Tuning a minibinder against a DUF1795 protein

The starting design was a 91-residue minibinder that laid a strand and a helix against a DUF1795 domain-containing protein from Enterobacterales. All structures and binding outcomes here were predicted by a computer model, not measured.

Target sequence: MPDFSRCTFTEGSVTLPEGYSDRTVNLLLAPDDAYPSLNISRDTLQPGETVAGYITRQLDTLSASLKGWVLKARAAAQLGEAQQPGESVSASYLRDGQRIWQHQAVFALAGGRVLVFTLAQTRRLSPQDEALLQQVLASYRQPVATGHQP

Starting binder: MRRITINLNPAAAGAGLHFKIKADRSTRILHILLKPDGDETDENAEVLYEIPDLTEKQAQAVRTALENWVVQNDVPIEKLEFELVGEPESN

Predicted starting complex, target first:
């Protein structure tokens, strides 16, 4: 049974029972309000769907669901030392009369799994905010099966 | 830095129920609730998560993450409610 359905958390991992999927969201909370928020979320590609197609589908839903949606840019993105290719989206929207700016980076992993990194702020993202996201993406390491890496 | 991990069942929102984030500024406790659609009270809500020690801004970060989550899981945005209660913390 090639079980790619594992749920990994700080204390370890478990095998997901058949029919379960990992819908986990991780929030990495900054020490003060000057820092953007950062979260990591998971999804699954539809059969035959590319990362570009996934992003288009998600953008269609977001623009229909969120007030004041403004797409600024789609661009190439890279994940980890291997520089796995993906795409990023810069956009903003209105929430309770306040504009939220976000930059999302999206990557497809083995088995059609999607990993999304979202950086968000209540003001326009600065170059320092963008650099923070790039640093996080560059630090990505794939899980190792052998356990002899630190 | 603080790491929070949330795992919700999107199918729960398709059964006349919805998710509610209730953040209390005075206690600094955030609850994620599952409650009946159209219920104006929290008396019939199930507490899914109780997350202590969050500032208002951190509660808004939870909200942002769950906004993205509902889109990713095909949950209508209307199934995610947010309420901020309590007096602001004094410093």
């Amino acid at each position: 049974m090639p079980d790619f359905s594992r749920c990994t958390f700080t204390e370890g991992s478990v095998t997901l029972p058949e029919g379960y999927s990992d819908r986990t969201v991780n929030l990495l909370l900054a020490p003060d309000d000057a820092y953007p928020s950062l979260n990591i979320s998971r999804d699954t590609l539809q059969p035959g769907e590319t990362v570009a197609g996934y992003i288009t589908r998600q953008l269609d839903t977001l623009s229909a669901s969120l007030k004041g949606w403004v797409l600024k840019a789609r661009a190439a993105a890279q994940l980890g030392e291997a520089q796995q290719p993906g795409e990023s989206v810069s956009a903003s929207y209105l929430r309770d009369g306040q504009r939220i700016w976000q930059h999302q980076a999206v990557f497809a992993l083995a088995g059609g799994r999607v990993l999304v990194f979202t950086l968000a702020q209540t003001r326009r993202l600065s170059p320092q905010d963008e650099a923070l996201l790039q640093q996080v993406l560059a630090s990505y390491r794939q899980p190792v099966a052998t356990g002899h890496q630190p | 830095m603080r790491r929070i991990t949330i795992n919700l069942n999107p199918a729960a929102a398709g059964a006349g129920l919805h998710f509610k984030i209730k953040a209390d500024r005075s206690t600094r406790i955030l609850h994620i609730l599952l409650k009946p659609d159209g219920d104006e009270t929290d008396e019939n809500a199930e507490v899914l998560y109780e997350i202590p020690d969050l500032t208002e801004k951190q509660a808004q970060a939870v909200r942002t993450a769950l906004e993205n989550w509902v889109v990713q899981n095909d949950v209508p945005i209307e199934k995610l409610e947010f309420e901020l209660v309590g007096e602001p913390e004094s410093n």

The binder's first strand paired with the target's through backbone hydrogen bonds to Val25, Leu27 and Leu29. Its second helix lay across the target's sheet, reaching Ser41, Tyr93 and Arg95. Each candidate was made from, and compared with, the best design so far, called the reference.

The first candidate combined Arg3Phe and Thr5His in the binder's strand. Arg3 had hydrogen-bonded to target Thr10 and rested on Leu28, while Thr5 had bonded to target Asn26. Predicted affinity fell sharply. Phe3 kept only Leu28, and His5 reached target Phe9, Thr10 and Asn26, contacts that did not readily explain so large a drop.

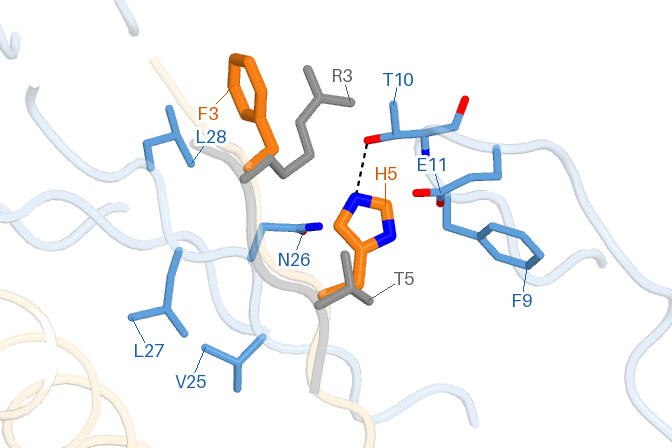
Arg3Phe and Thr5His near target Thr10, Asn26 and Leu28, with old side chains gray, new ones orange and target residues blue. Only one of the repeated predictions is pictured each time, with dashes for its possible hydrogen bonds; only those that persist from model to model count as bonds in the text.

Thr5Ala changed the same partner of Asn26, while Arg63Lys replaced a helix residue salt-bridged to target Asp96. The pair ranked far lower. Lys63 preserved the bridge, but Ala5 only grazed the target, suggesting that the missing hydroxyl mattered.

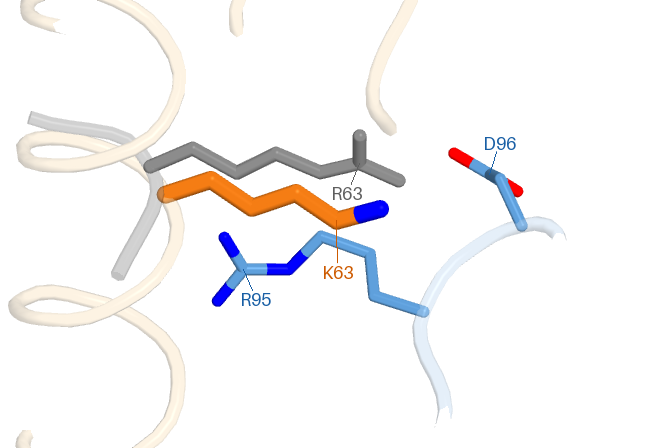
Arg63Lys beside target Arg95 and Asp96.

Next came Arg2Phe and Ala65Arg. Arg2 had paired with target Leu29, and the helix's Ala65 had sat against target Leu27 and Asn39. This candidate was much less likely to bind, by the model, which could not place it reliably. Arginine may have been too large for alanine's space.

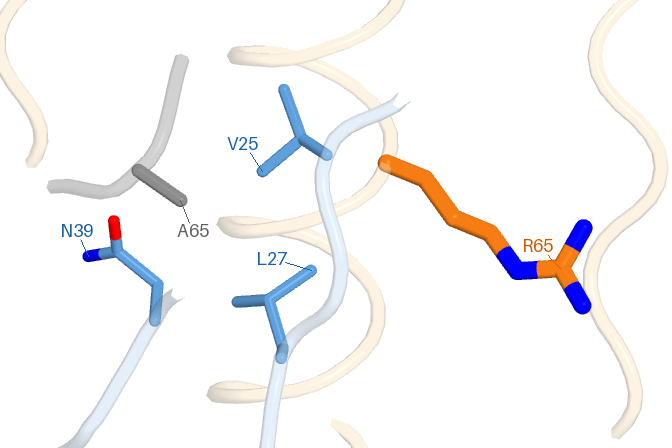
Ala65Arg laid onto the reference pose, near target Val25, Leu27 and Asn39.

Pro10Glu altered a first-helix residue that had brushed target Arg23, and Gln72Lys a second-helix residue hydrogen-bonded to target Ser41. The predicted effect was negative. Glu10 gained a salt bridge to Arg23, while Lys72 lay against target Ser41 and Val116 without the hydrogen bond, a loss that perhaps outweighed the gain.

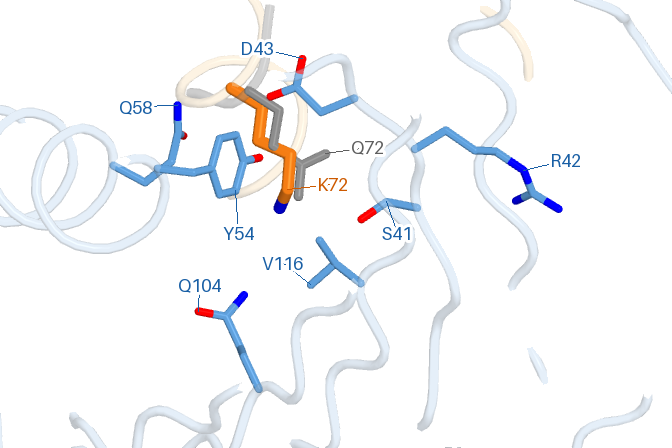
Gln72Lys among target Ser41, Asp43 and Val116.

Pro10Asp revisited the spot by Arg23, together with Glu67Pro. Glu67 had hydrogen-bonded to target Tyr93 and salt-bridged to Arg95. These changes were predicted to impair binding severely, and no dependable pose emerged. Proline probably disturbed the helix as well as removing its acidic contact.

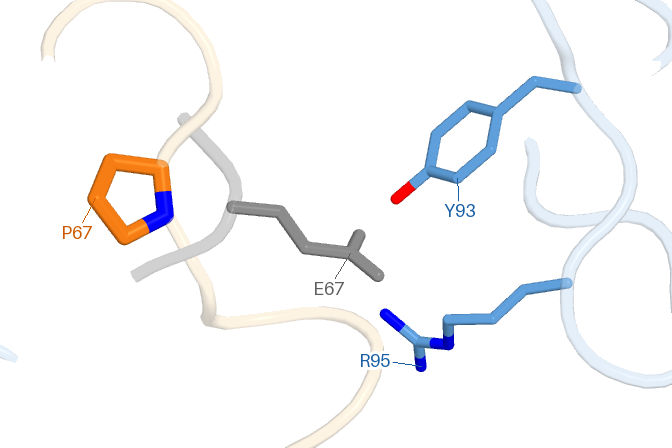
Glu67Pro laid onto the reference pose, beside target Tyr93 and Arg95.

Val71Ser and Gln72Phe changed neighbors in the helix, one nestled against target Thr61 and Leu62, the other bonded to Ser41. Predicted affinity dropped steeply. The binder shifted, both new residues met target Arg23, and binder Thr5 and Trp69 lost their hydrogen bonds. The original pair may have held this end of the helix in place.

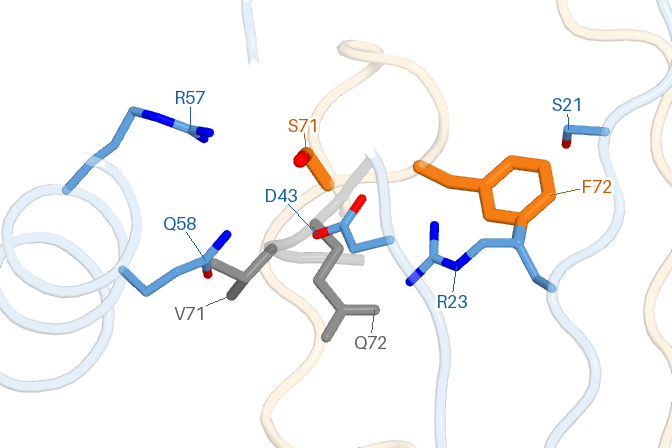
Val71Ser and Gln72Phe near target Arg23, with the old binder laid onto the new pose.

Back in the strand, Thr5Tyr and Ile6Leu replaced the partners of target Asn26 and Leu27, respectively. The candidate ranked lower. Tyr5 hydrogen-bonded to target Thr10 instead of Asn26, and Leu6 kept its backbone pairing but lost Leu27. The strand plausibly fitted less snugly.

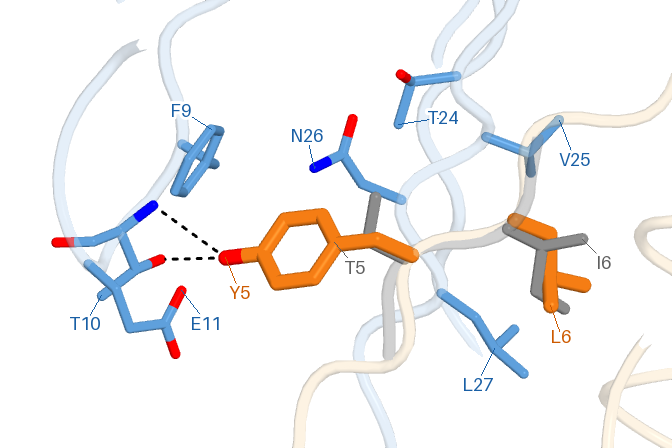
Thr5Tyr and Ile6Leu by target Thr10, Asn26 and Leu27.

Arg2Asp and Ile4Leu changed strand residues that had both leaned on target Leu29, with Ile4 also touching Leu27. By the model, binding became less likely. Backbone pairing survived, but neither replacement packed against Leu29, suggesting that covering this hydrophobic side chain counted too.

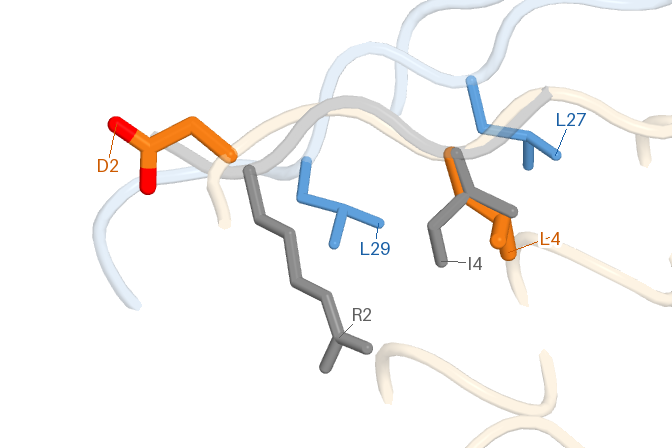
Arg2Asp and Ile4Leu opposite target Leu27 and Leu29.

Glu67His and Gln72His swapped the helix residues that had bonded to target Tyr93, Arg95 and Ser41. The predicted effect was strongly negative. His72 hydrogen-bonded to target Ser41 and Tyr54, but His67 scarcely reached Tyr93 or Arg95. Losing the salt bridge was a likely cost.

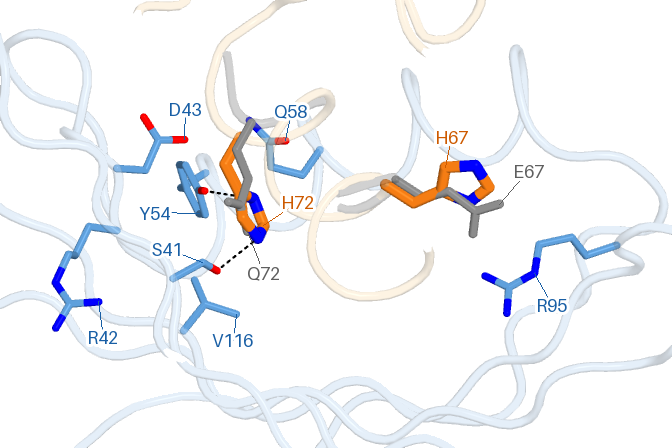
Glu67His and Gln72His with target Ser41, Tyr54 and Arg95.

Gln72His, at the Ser41 contact, was then paired with Ile77Asp, in a loop where isoleucine had rested on target Ser65 and Leu66. This ranked far below the reference. His72 bonded as before, while Asp77 lost Leu66. A charge probably suited that hydrophobic spot poorly, though the histidine could also have contributed.

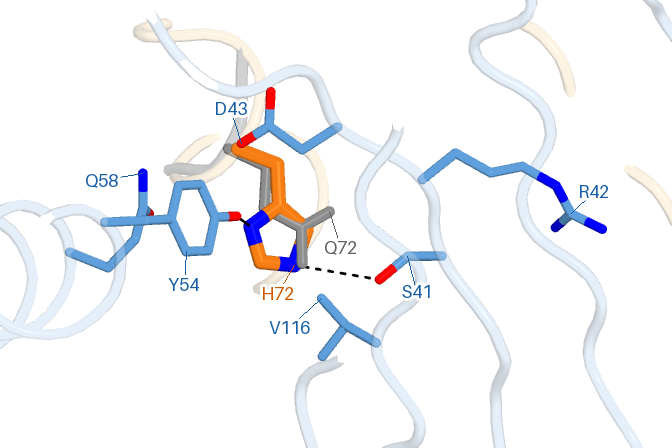
Gln72His among target Ser41, Asp43, Tyr54 and Val116.

Another candidate joined Ile6Leu with Lys57Tyr. Ile6 had touched target Leu27, and Lys57, early in the second helix, target Asp33. Predicted affinity rose, and this became the reference. Leu6 kept Leu27 this time. Tyr57 lay along the target loop from Ala30 to Asp33 and hydrogen-bonded to Gln121 and the Tyr35 backbone, although binder Arg3 lost its bond to Thr10. A broad ring with a polar tip plausibly suited that loop, but neither change was tested alone.

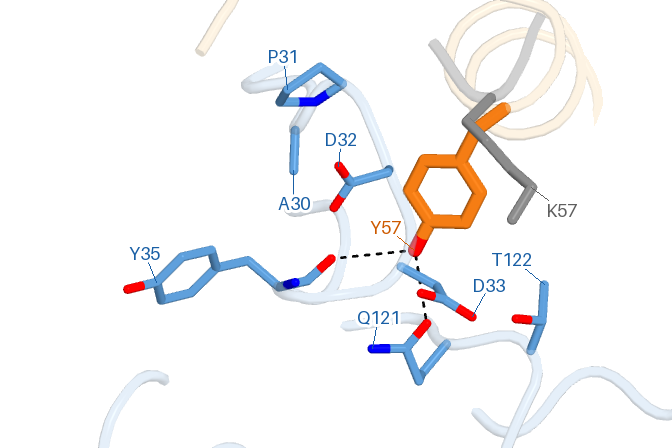
Lys57Tyr beside target Ala30 to Asp33, Tyr35 and Gln121.

On that background, Glu43Ala and Val75Ile changed loop residues with no lasting target contact. They were predicted to improve binding, and both were carried forward. Neither new residue engaged the target, though binder Asn73 now met target Arg23. The contacts offered no direct explanation.

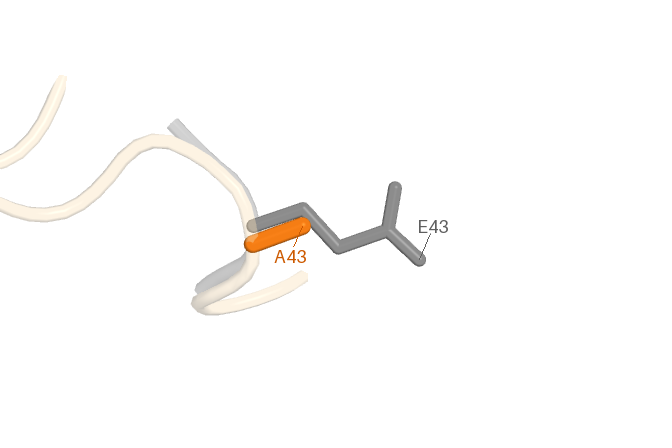
Glu43Ala, with no target residue close enough to draw.

Leu17Phe and Pro52Glu, in the binder's second and fourth strands, also replaced residues without a regular target partner. Predicted affinity was essentially unchanged, and the reference stayed. Both positions remained outside the interface, probably explaining the tolerance.

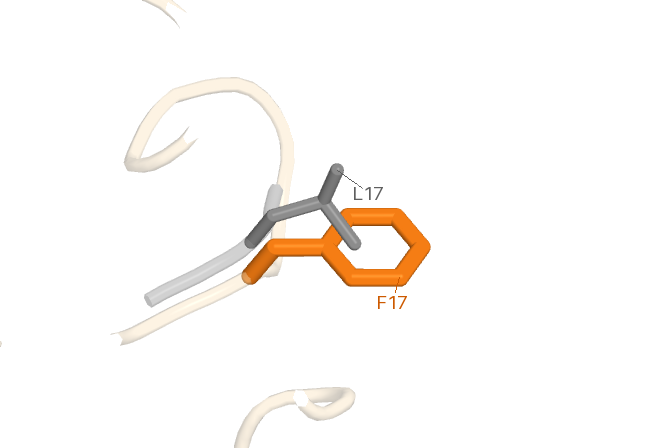
Leu17Phe, with no target residue within drawing range.

Pro52Glu, still away from the interface, returned with Arg3Tyr, where arginine had rested on target Leu28. The combination ranked lower. Tyr3 only skimmed the target strand, and binder Met1, Thr55 and Tyr57 lost contacts with target Ala30 or Pro31, hinting at a looser hold on that loop.

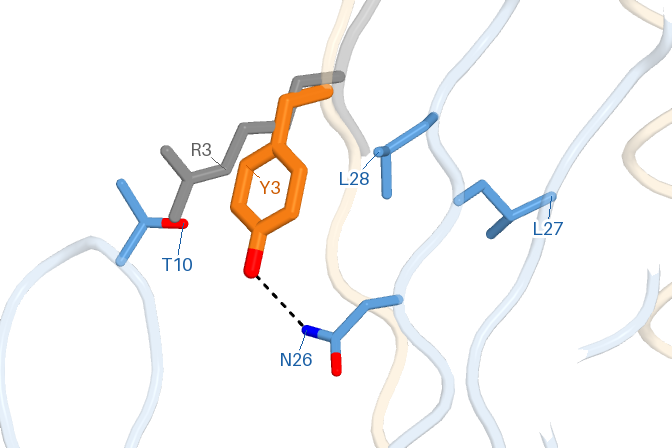
Arg3Tyr near target Thr10, Asn26 and Leu28.

Arg3Tyr, at the Leu28 contact, was also combined with Ser26Asp, in a binder loop that had no stable contact. The predicted effect was negative. Asp26 stayed free of the target, and Tyr3 touched Leu28 and bonded to target Asn26, yet binder Met1 and Thr55 again lost contacts. Every candidate with an aromatic residue at position 3 had ranked lower, suggesting that arginine fitted better.

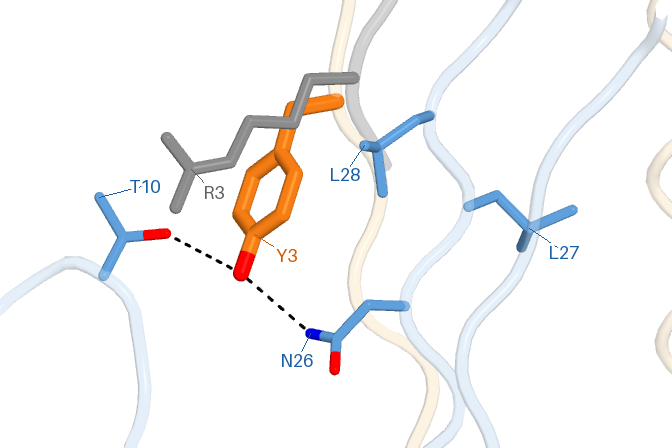
Arg3Tyr alongside target Thr10 and Asn26 to Leu28.

The best design carried Ile6Leu, Glu43Ala, Lys57Tyr and Val75Ile, and ranked far higher than the start, with a confidently predicted interface.

Final binder: MRRITLNLNPAAAGAGLHFKIKADRSTRILHILLKPDGDETDANAEVLYEIPDLTEYQAQAVRTALENWVVQNDIPIEKLEFELVGEPESN

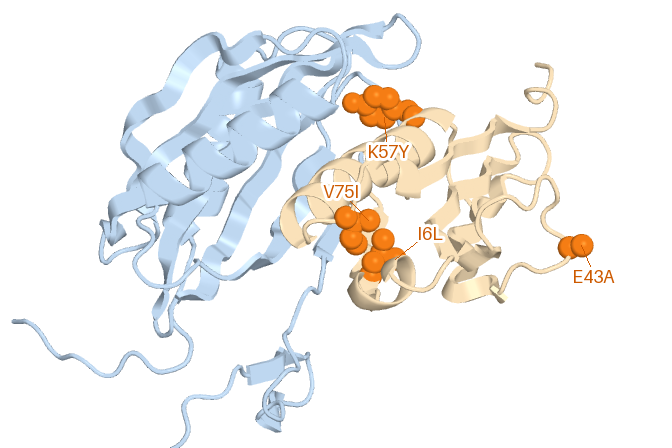
The final complex, with the target pale blue, the binder pale orange and side chains differing from the start as orange spheres.

Because changes came in pairs, preferences at single positions remained inferences. The predictions favored a binder strand paired with target Val25 to Leu29, with Arg3 on Leu28, hydrophobic Ile4 and Leu6 over Leu27, and small, polar Thr5 bonding to Asn26. In the binder's helix, they favored Tyr57 against the target's Ala30 loop, a small residue at 65, acidic Glu67 facing Arg95, and Gln72 bonding to Ser41. Hydrophobic binder residues at 71 and 77 suited target Leu62 and Leu66. The predictions disfavored designs with rings at binder positions 3 or 5, lost packing on target Leu29, bulk at 65, proline at 67, or polar replacements at 71 and 77.